The target is a 4Fe-4S dicluster domain-containing protein from Gemmiger.

Target sequence: MLANAPAHAYRGQCTYCGHCKPCVANLDISMINKFYDLATMQPEVPATVQSHYELLEKTASACIDCHACESRCPFGVKIAERMKKTAELFGC

Starting antibody Fv, numbered sequentially along each chain: VH: QITLKESGPTLVKPTQTLTLTCTFSGFSLDTSRMGLSWIRQPPGKALEWLASIHRRDNKFYNPSLKSRLTVTKDTSKNQVVLTMTNMDPVDTATYYCARIERVGLDYWGQGTLVTVSS VL: DIQMTQSPSSLSTSVGDRVTITCRASQDIQNNLAWYQQKPGKAPKLLIYDATKLQSGVASRFSGSGSGTDFTFTISSLQPEDVATYFCQQHIIFPWTFGQGTKLEIK

Every structure and every change in binding here is predicted by computation rather than measured.

Problem: How is light-chain I92D expected to bind relative to the starting design, the first template?

Solution: Likely far worse, so the template stays. Light-chain Ile92 rests against target Pro22, while the variant has no reliably modelled pose. A charged aspartate is probably a poor partner for the nonpolar proline ring.

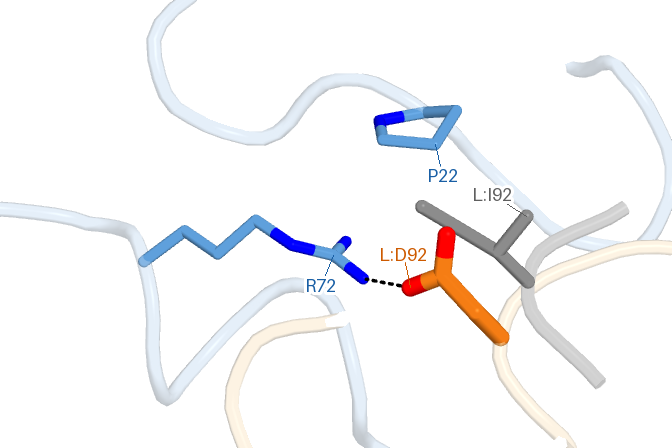
Light-chain I92D, with the old side chain in gray, the new one in orange, and target Pro22 and Arg72 in blue. Here and below, any dashes link polar atoms that lie close in one sampled model; the text counts only contacts that most of the models share.

Problem: Is the binder improved by heavy-chain I100T?

Solution: It appears not; predicted binding worsens, and the swap is dropped. Heavy-chain Ile100 has no steady contact with the target and the variant's placement is uncertain, so contacts do not explain the loss. The isoleucine may support CDR-H3 from within.

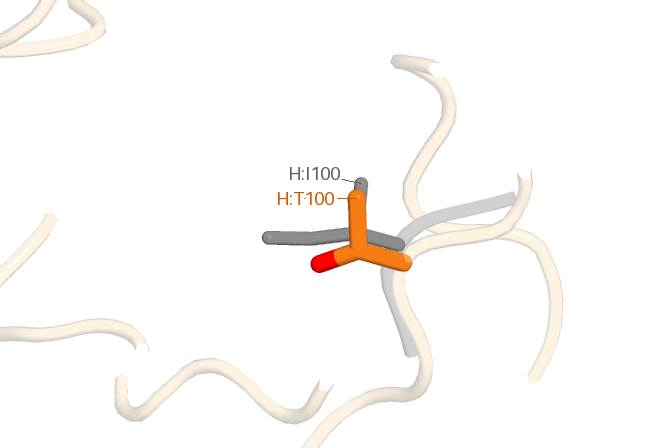
Heavy-chain I100T, with no target residue close enough to draw.

Problem: Is light-chain W96V bad news for binding?

Solution: Yes, predicted binding suffers badly. Light-chain Trp96 lies against target Val24, and with valine no dependable pose emerges. The much smaller side chain probably leaves a gap, and the template keeps tryptophan.

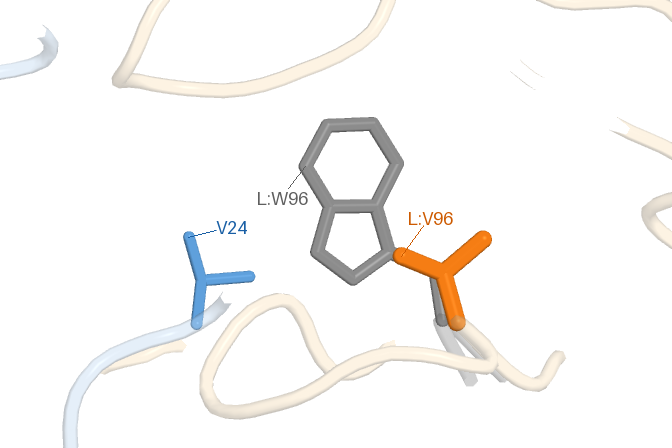
Light-chain W96V beside target Val24.

Problem: Is the light-chain F94I variant a poorer binder than the template?

Solution: Yes, it is predicted to be far poorer and is set aside. Light-chain Phe94 touches target Val24 and Ile64, and its backbone hydrogen-bonds to that of Val24. The variant cannot be placed with confidence. Isoleucine is also hydrophobic, so the flat ring's shape seems to matter.

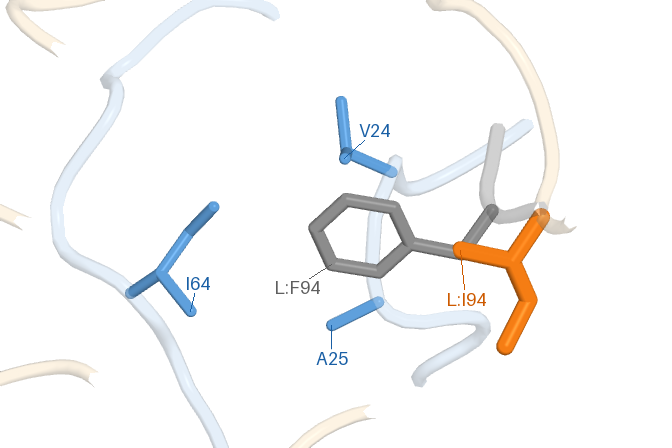
Light-chain F94I laid onto the template's pose, with target Val24, Ala25 and Ile64.

Problem: What is the expected outcome of heavy-chain R102V relative to the template?

Solution: Binding is likely much impaired, so arginine stays. Heavy-chain Arg102 only grazes target Ile64, Cys66 and Ala68, and the variant's pose is unresolved. Such light contacts do not account for so large a loss.

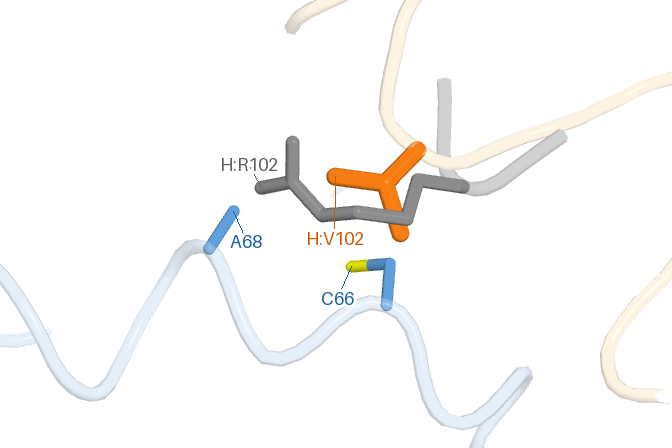
Heavy-chain R102V laid onto the template's pose, with target Cys66 and Ala68.

Problem: Does heavy-chain V103L improve the binder?

Solution: It appears so; predicted binding rises, and this variant becomes the template. Heavy-chain Val103 contacts only target Cys66, whereas leucine reaches Val24 too. Its extra carbon probably lets it cover more of this nonpolar patch. Heavy-chain Arg33 also gains a hydrogen bond to the backbone of target Cys66.

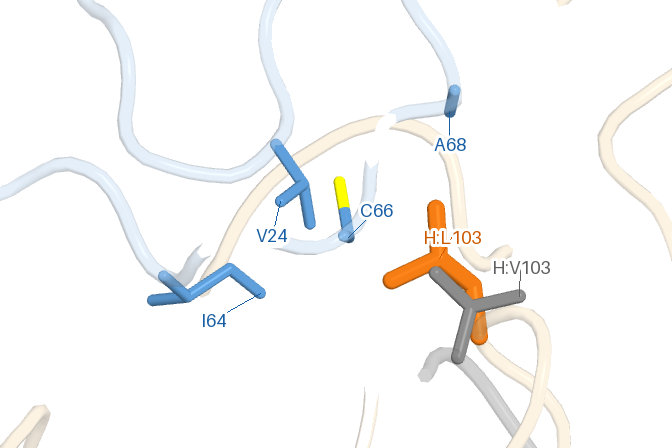
Heavy-chain V103L among target Val24, Ile64, Cys66 and Ala68.

Problem: On this new template, does light-chain W96V spell trouble?

Solution: Yes, computed binding again falls steeply, and the swap is dropped. Light-chain Trp96 still meets target Val24, and the variant again lacks a trustworthy pose. Heavy-chain Leu103 touches the same target residue but apparently cannot stand in for the large ring.

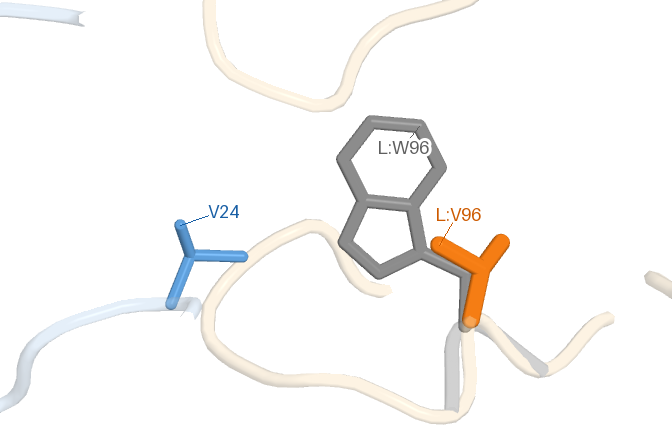
Light-chain W96V laid onto the template's pose, with target Val24.

Problem: Does the heavy-chain L103I variant bind more poorly than the template?

Solution: Yes, far more poorly in the prediction, so leucine stays. Isoleucine keeps the contact with target Cys66 but loses Val24. Heavy-chain Ser32 loses hydrogen bonds to target Asp65 and His67, and heavy-chain Arg33 loses its backbone bond to Asp65. New packing of that arginine on target Asp65, and of heavy-chain Asn58 on target Ala62, does not compensate. Isoleucine, like valine, branches next to the backbone, which seems to fit less well here.

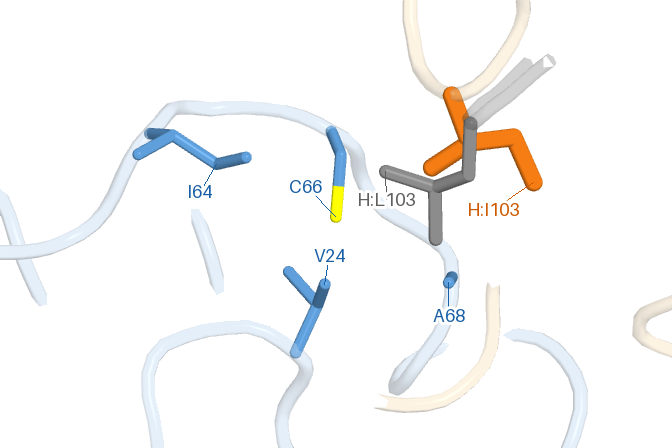
Heavy-chain L103I among target Val24, Ile64, Cys66 and Ala68.

Problem: How is heavy-chain H54M expected to compare with the template?

Solution: It likely binds far more weakly and is not kept. Heavy-chain His54 sits against target Ile64, while methionine yields no convincing pose. A flexible chain may be a poor substitute for the compact ring.

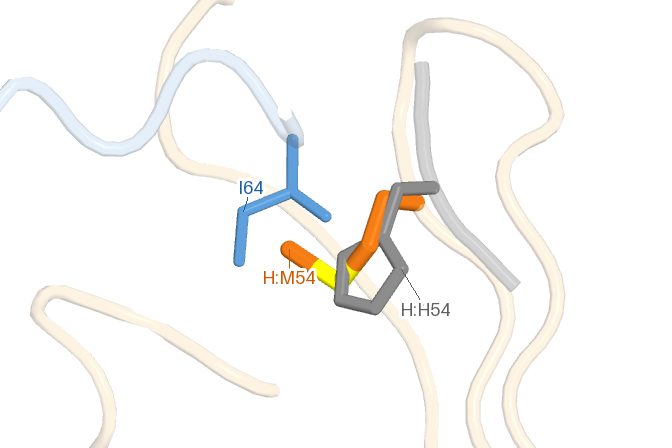
Heavy-chain H54M beside target Ile64.

Problem: Is the binder improved by heavy-chain H54L?

Solution: It appears not; modelled binding worsens greatly, and histidine stays. The variant's pose is too uncertain to show whether leucine keeps the contact with target Ile64. Both nonpolar replacements fare badly, suggesting that histidine's shape or polar nitrogens matter.

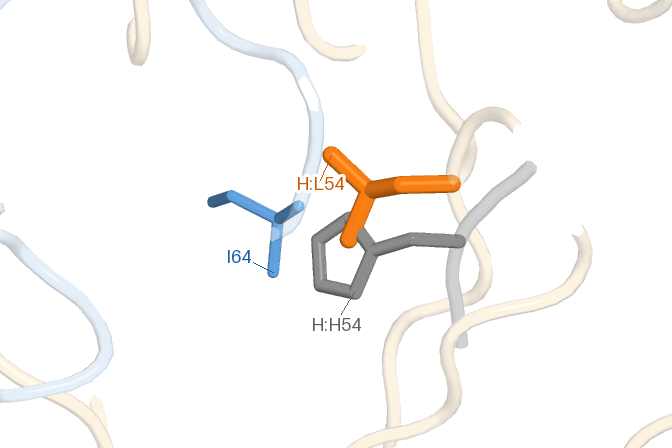
Heavy-chain H54L beside target Ile64.

Problem: Is heavy-chain F60Y bad news for binding?

Solution: Yes, predicted binding suffers, and the template stands. Heavy-chain Phe60 covers target Ala25, Ala62 and Ile64. Tyrosine keeps Ala25 and Ile64 but trades packing on Ala62 for a hydrogen bond to its backbone. Meanwhile, hydrogen bonds from heavy-chain Ser32 to target Asp65 and His67 disappear, as does that from heavy-chain Arg33 to the target Cys66 backbone. Accommodating the hydroxyl may shift the binder at a net cost.

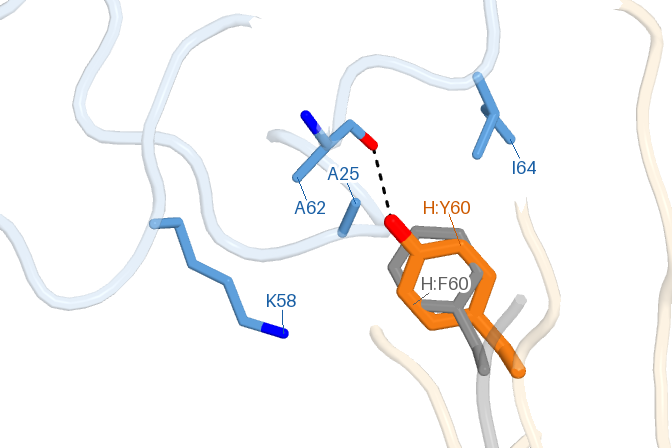
Heavy-chain F60Y with target Ala25, Lys58, Ala62 and Ile64.

Problem: Is the light-chain F94W variant a poorer binder than the template?

Solution: Yes, it is computed to be far poorer and is discarded. Light-chain Phe94 fits against target Val24 and Ile64, but tryptophan gives no reliable arrangement. Together with the isoleucine result, this suggests a site suited to phenylalanine in both size and shape.

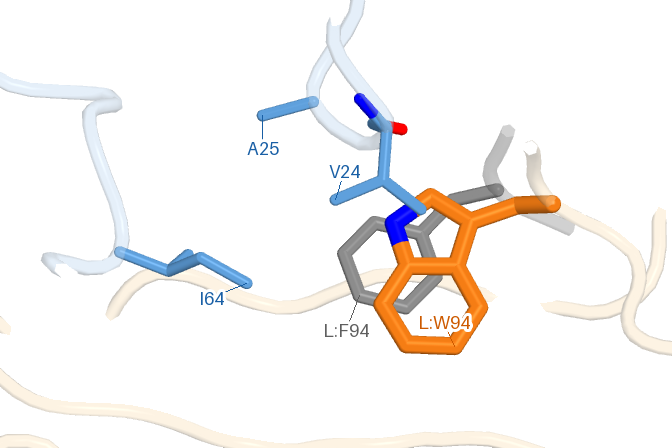
Light-chain F94W with target Val24, Ala25 and Ile64.

Problem: What binding outcome is expected for heavy-chain R55S?

Solution: Binding is likely improved, and this variant becomes the template. Heavy-chain Arg55 forms a salt bridge with target Asp65, whereas serine merely brushes Ile64 and Asp65. Heavy-chain Arg33 also stops packing against target Cys66. These losses do not explain the gain, though a small side chain may leave its neighbours more room around target Asp65.

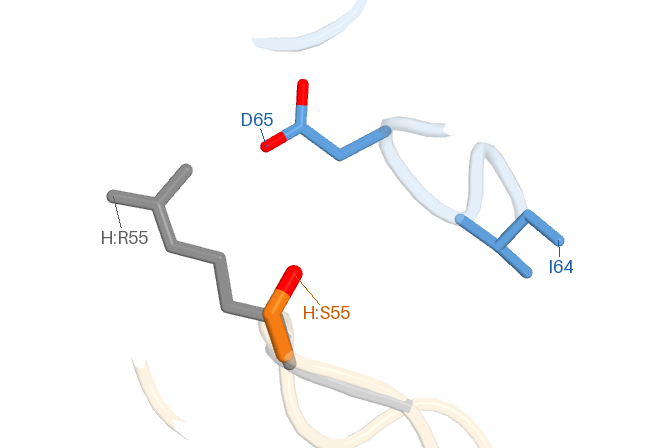
Heavy-chain R55S near target Ile64 and Asp65.

Problem: Does heavy-chain S55Y improve the binder?

Solution: It appears not; predicted binding weakens, so serine stays. Tyrosine presses against target Asp65, which serine hardly reaches. However, heavy-chain Ser32 loses its hydrogen bonds to target Asp65 and His67, and heavy-chain Arg33 loses its backbone bond to Asp65. Bulk here probably crowds that network.

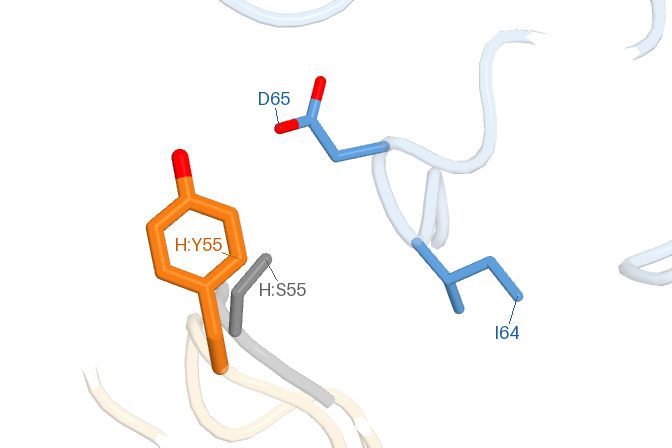
Heavy-chain S55Y near target Ile64 and Asp65.

Problem: Does heavy-chain G104Y spell trouble for binding?

Solution: No, it is good news: predicted binding rises, and the swap is kept. Neither glycine nor tyrosine touches the target steadily. Heavy-chain Arg33 regains packing against target Cys66 but loses its hydrogen bond to that residue's backbone. The contacts leave the gain unexplained, although replacing a flexible glycine may steady CDR-H3.

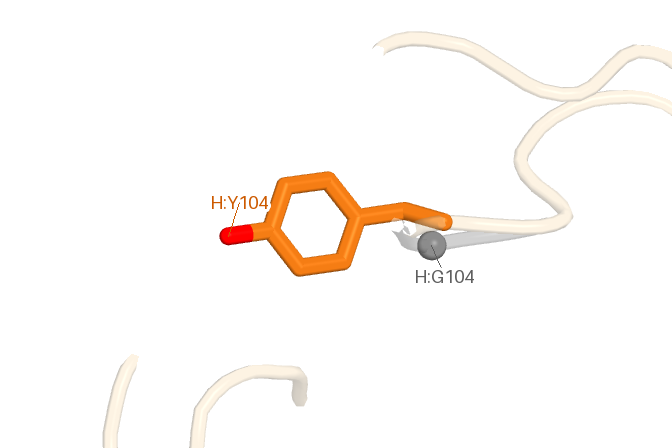
Heavy-chain G104Y, with no target residue close enough to draw.

The best variant of the series carries heavy-chain R55S, V103L and G104Y. It has a confidently modelled interface and is predicted to bind far better than the start.

Its sequence: VH: QITLKESGPTLVKPTQTLTLTCTFSGFSLDTSRMGLSWIRQPPGKALEWLASIHSRDNKFYNPSLKSRLTVTKDTSKNQVVLTMTNMDPVDTATYYCARIERLYLDYWGQGTLVTVSS VL: DIQMTQSPSSLSTSVGDRVTITCRASQDIQNNLAWYQQKPGKAPKLLIYDATKLQSGVASRFSGSGSGTDFTFTISSLQPEDVATYFCQQHIIFPWTFGQGTKLEIK

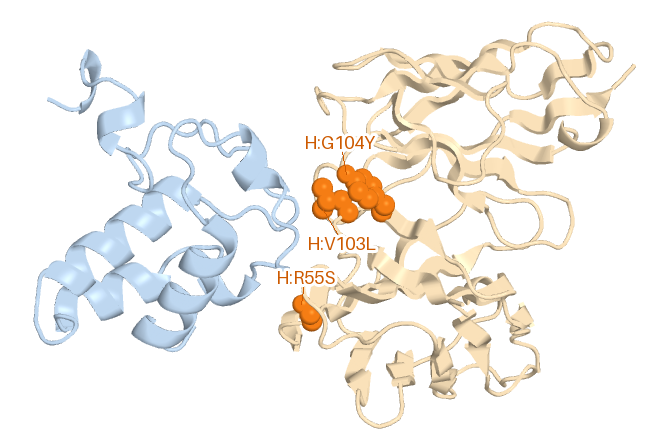
The whole final complex, with the target in pale blue, the binder in pale orange and the side chains that differ from the start as orange spheres.

Against this target, the predictions favor closely fitted side chains over the nonpolar loop residues Pro22, Val24, Ile64 and Cys66. On the light chain, that means nonpolar Ile92 and the rings of Phe94 and Trp96. On the heavy chain, it means the compact ring of His54, the hydroxyl-free ring of Phe60 and the reach of Leu103.

Polar contacts complete the modelled interface. Target Asp65 takes a hydrogen bond from heavy-chain Ser32, a backbone bond from heavy-chain Arg33 and a salt bridge from heavy-chain Arg56, while heavy-chain Asn58 bonds to the target backbone from Ser61 to Cys63. The predictions also favor a small serine at heavy-chain position 55, along with heavy-chain Ile100, Arg102 and Tyr104, despite little or no direct contact. They disfavor a negative charge beside target Pro22, reshaping the rings that meet target Val24 and Ile64, branching next to the backbone at heavy-chain position 103, and new contacts that come at the expense of the hydrogen bonds around target Asp65.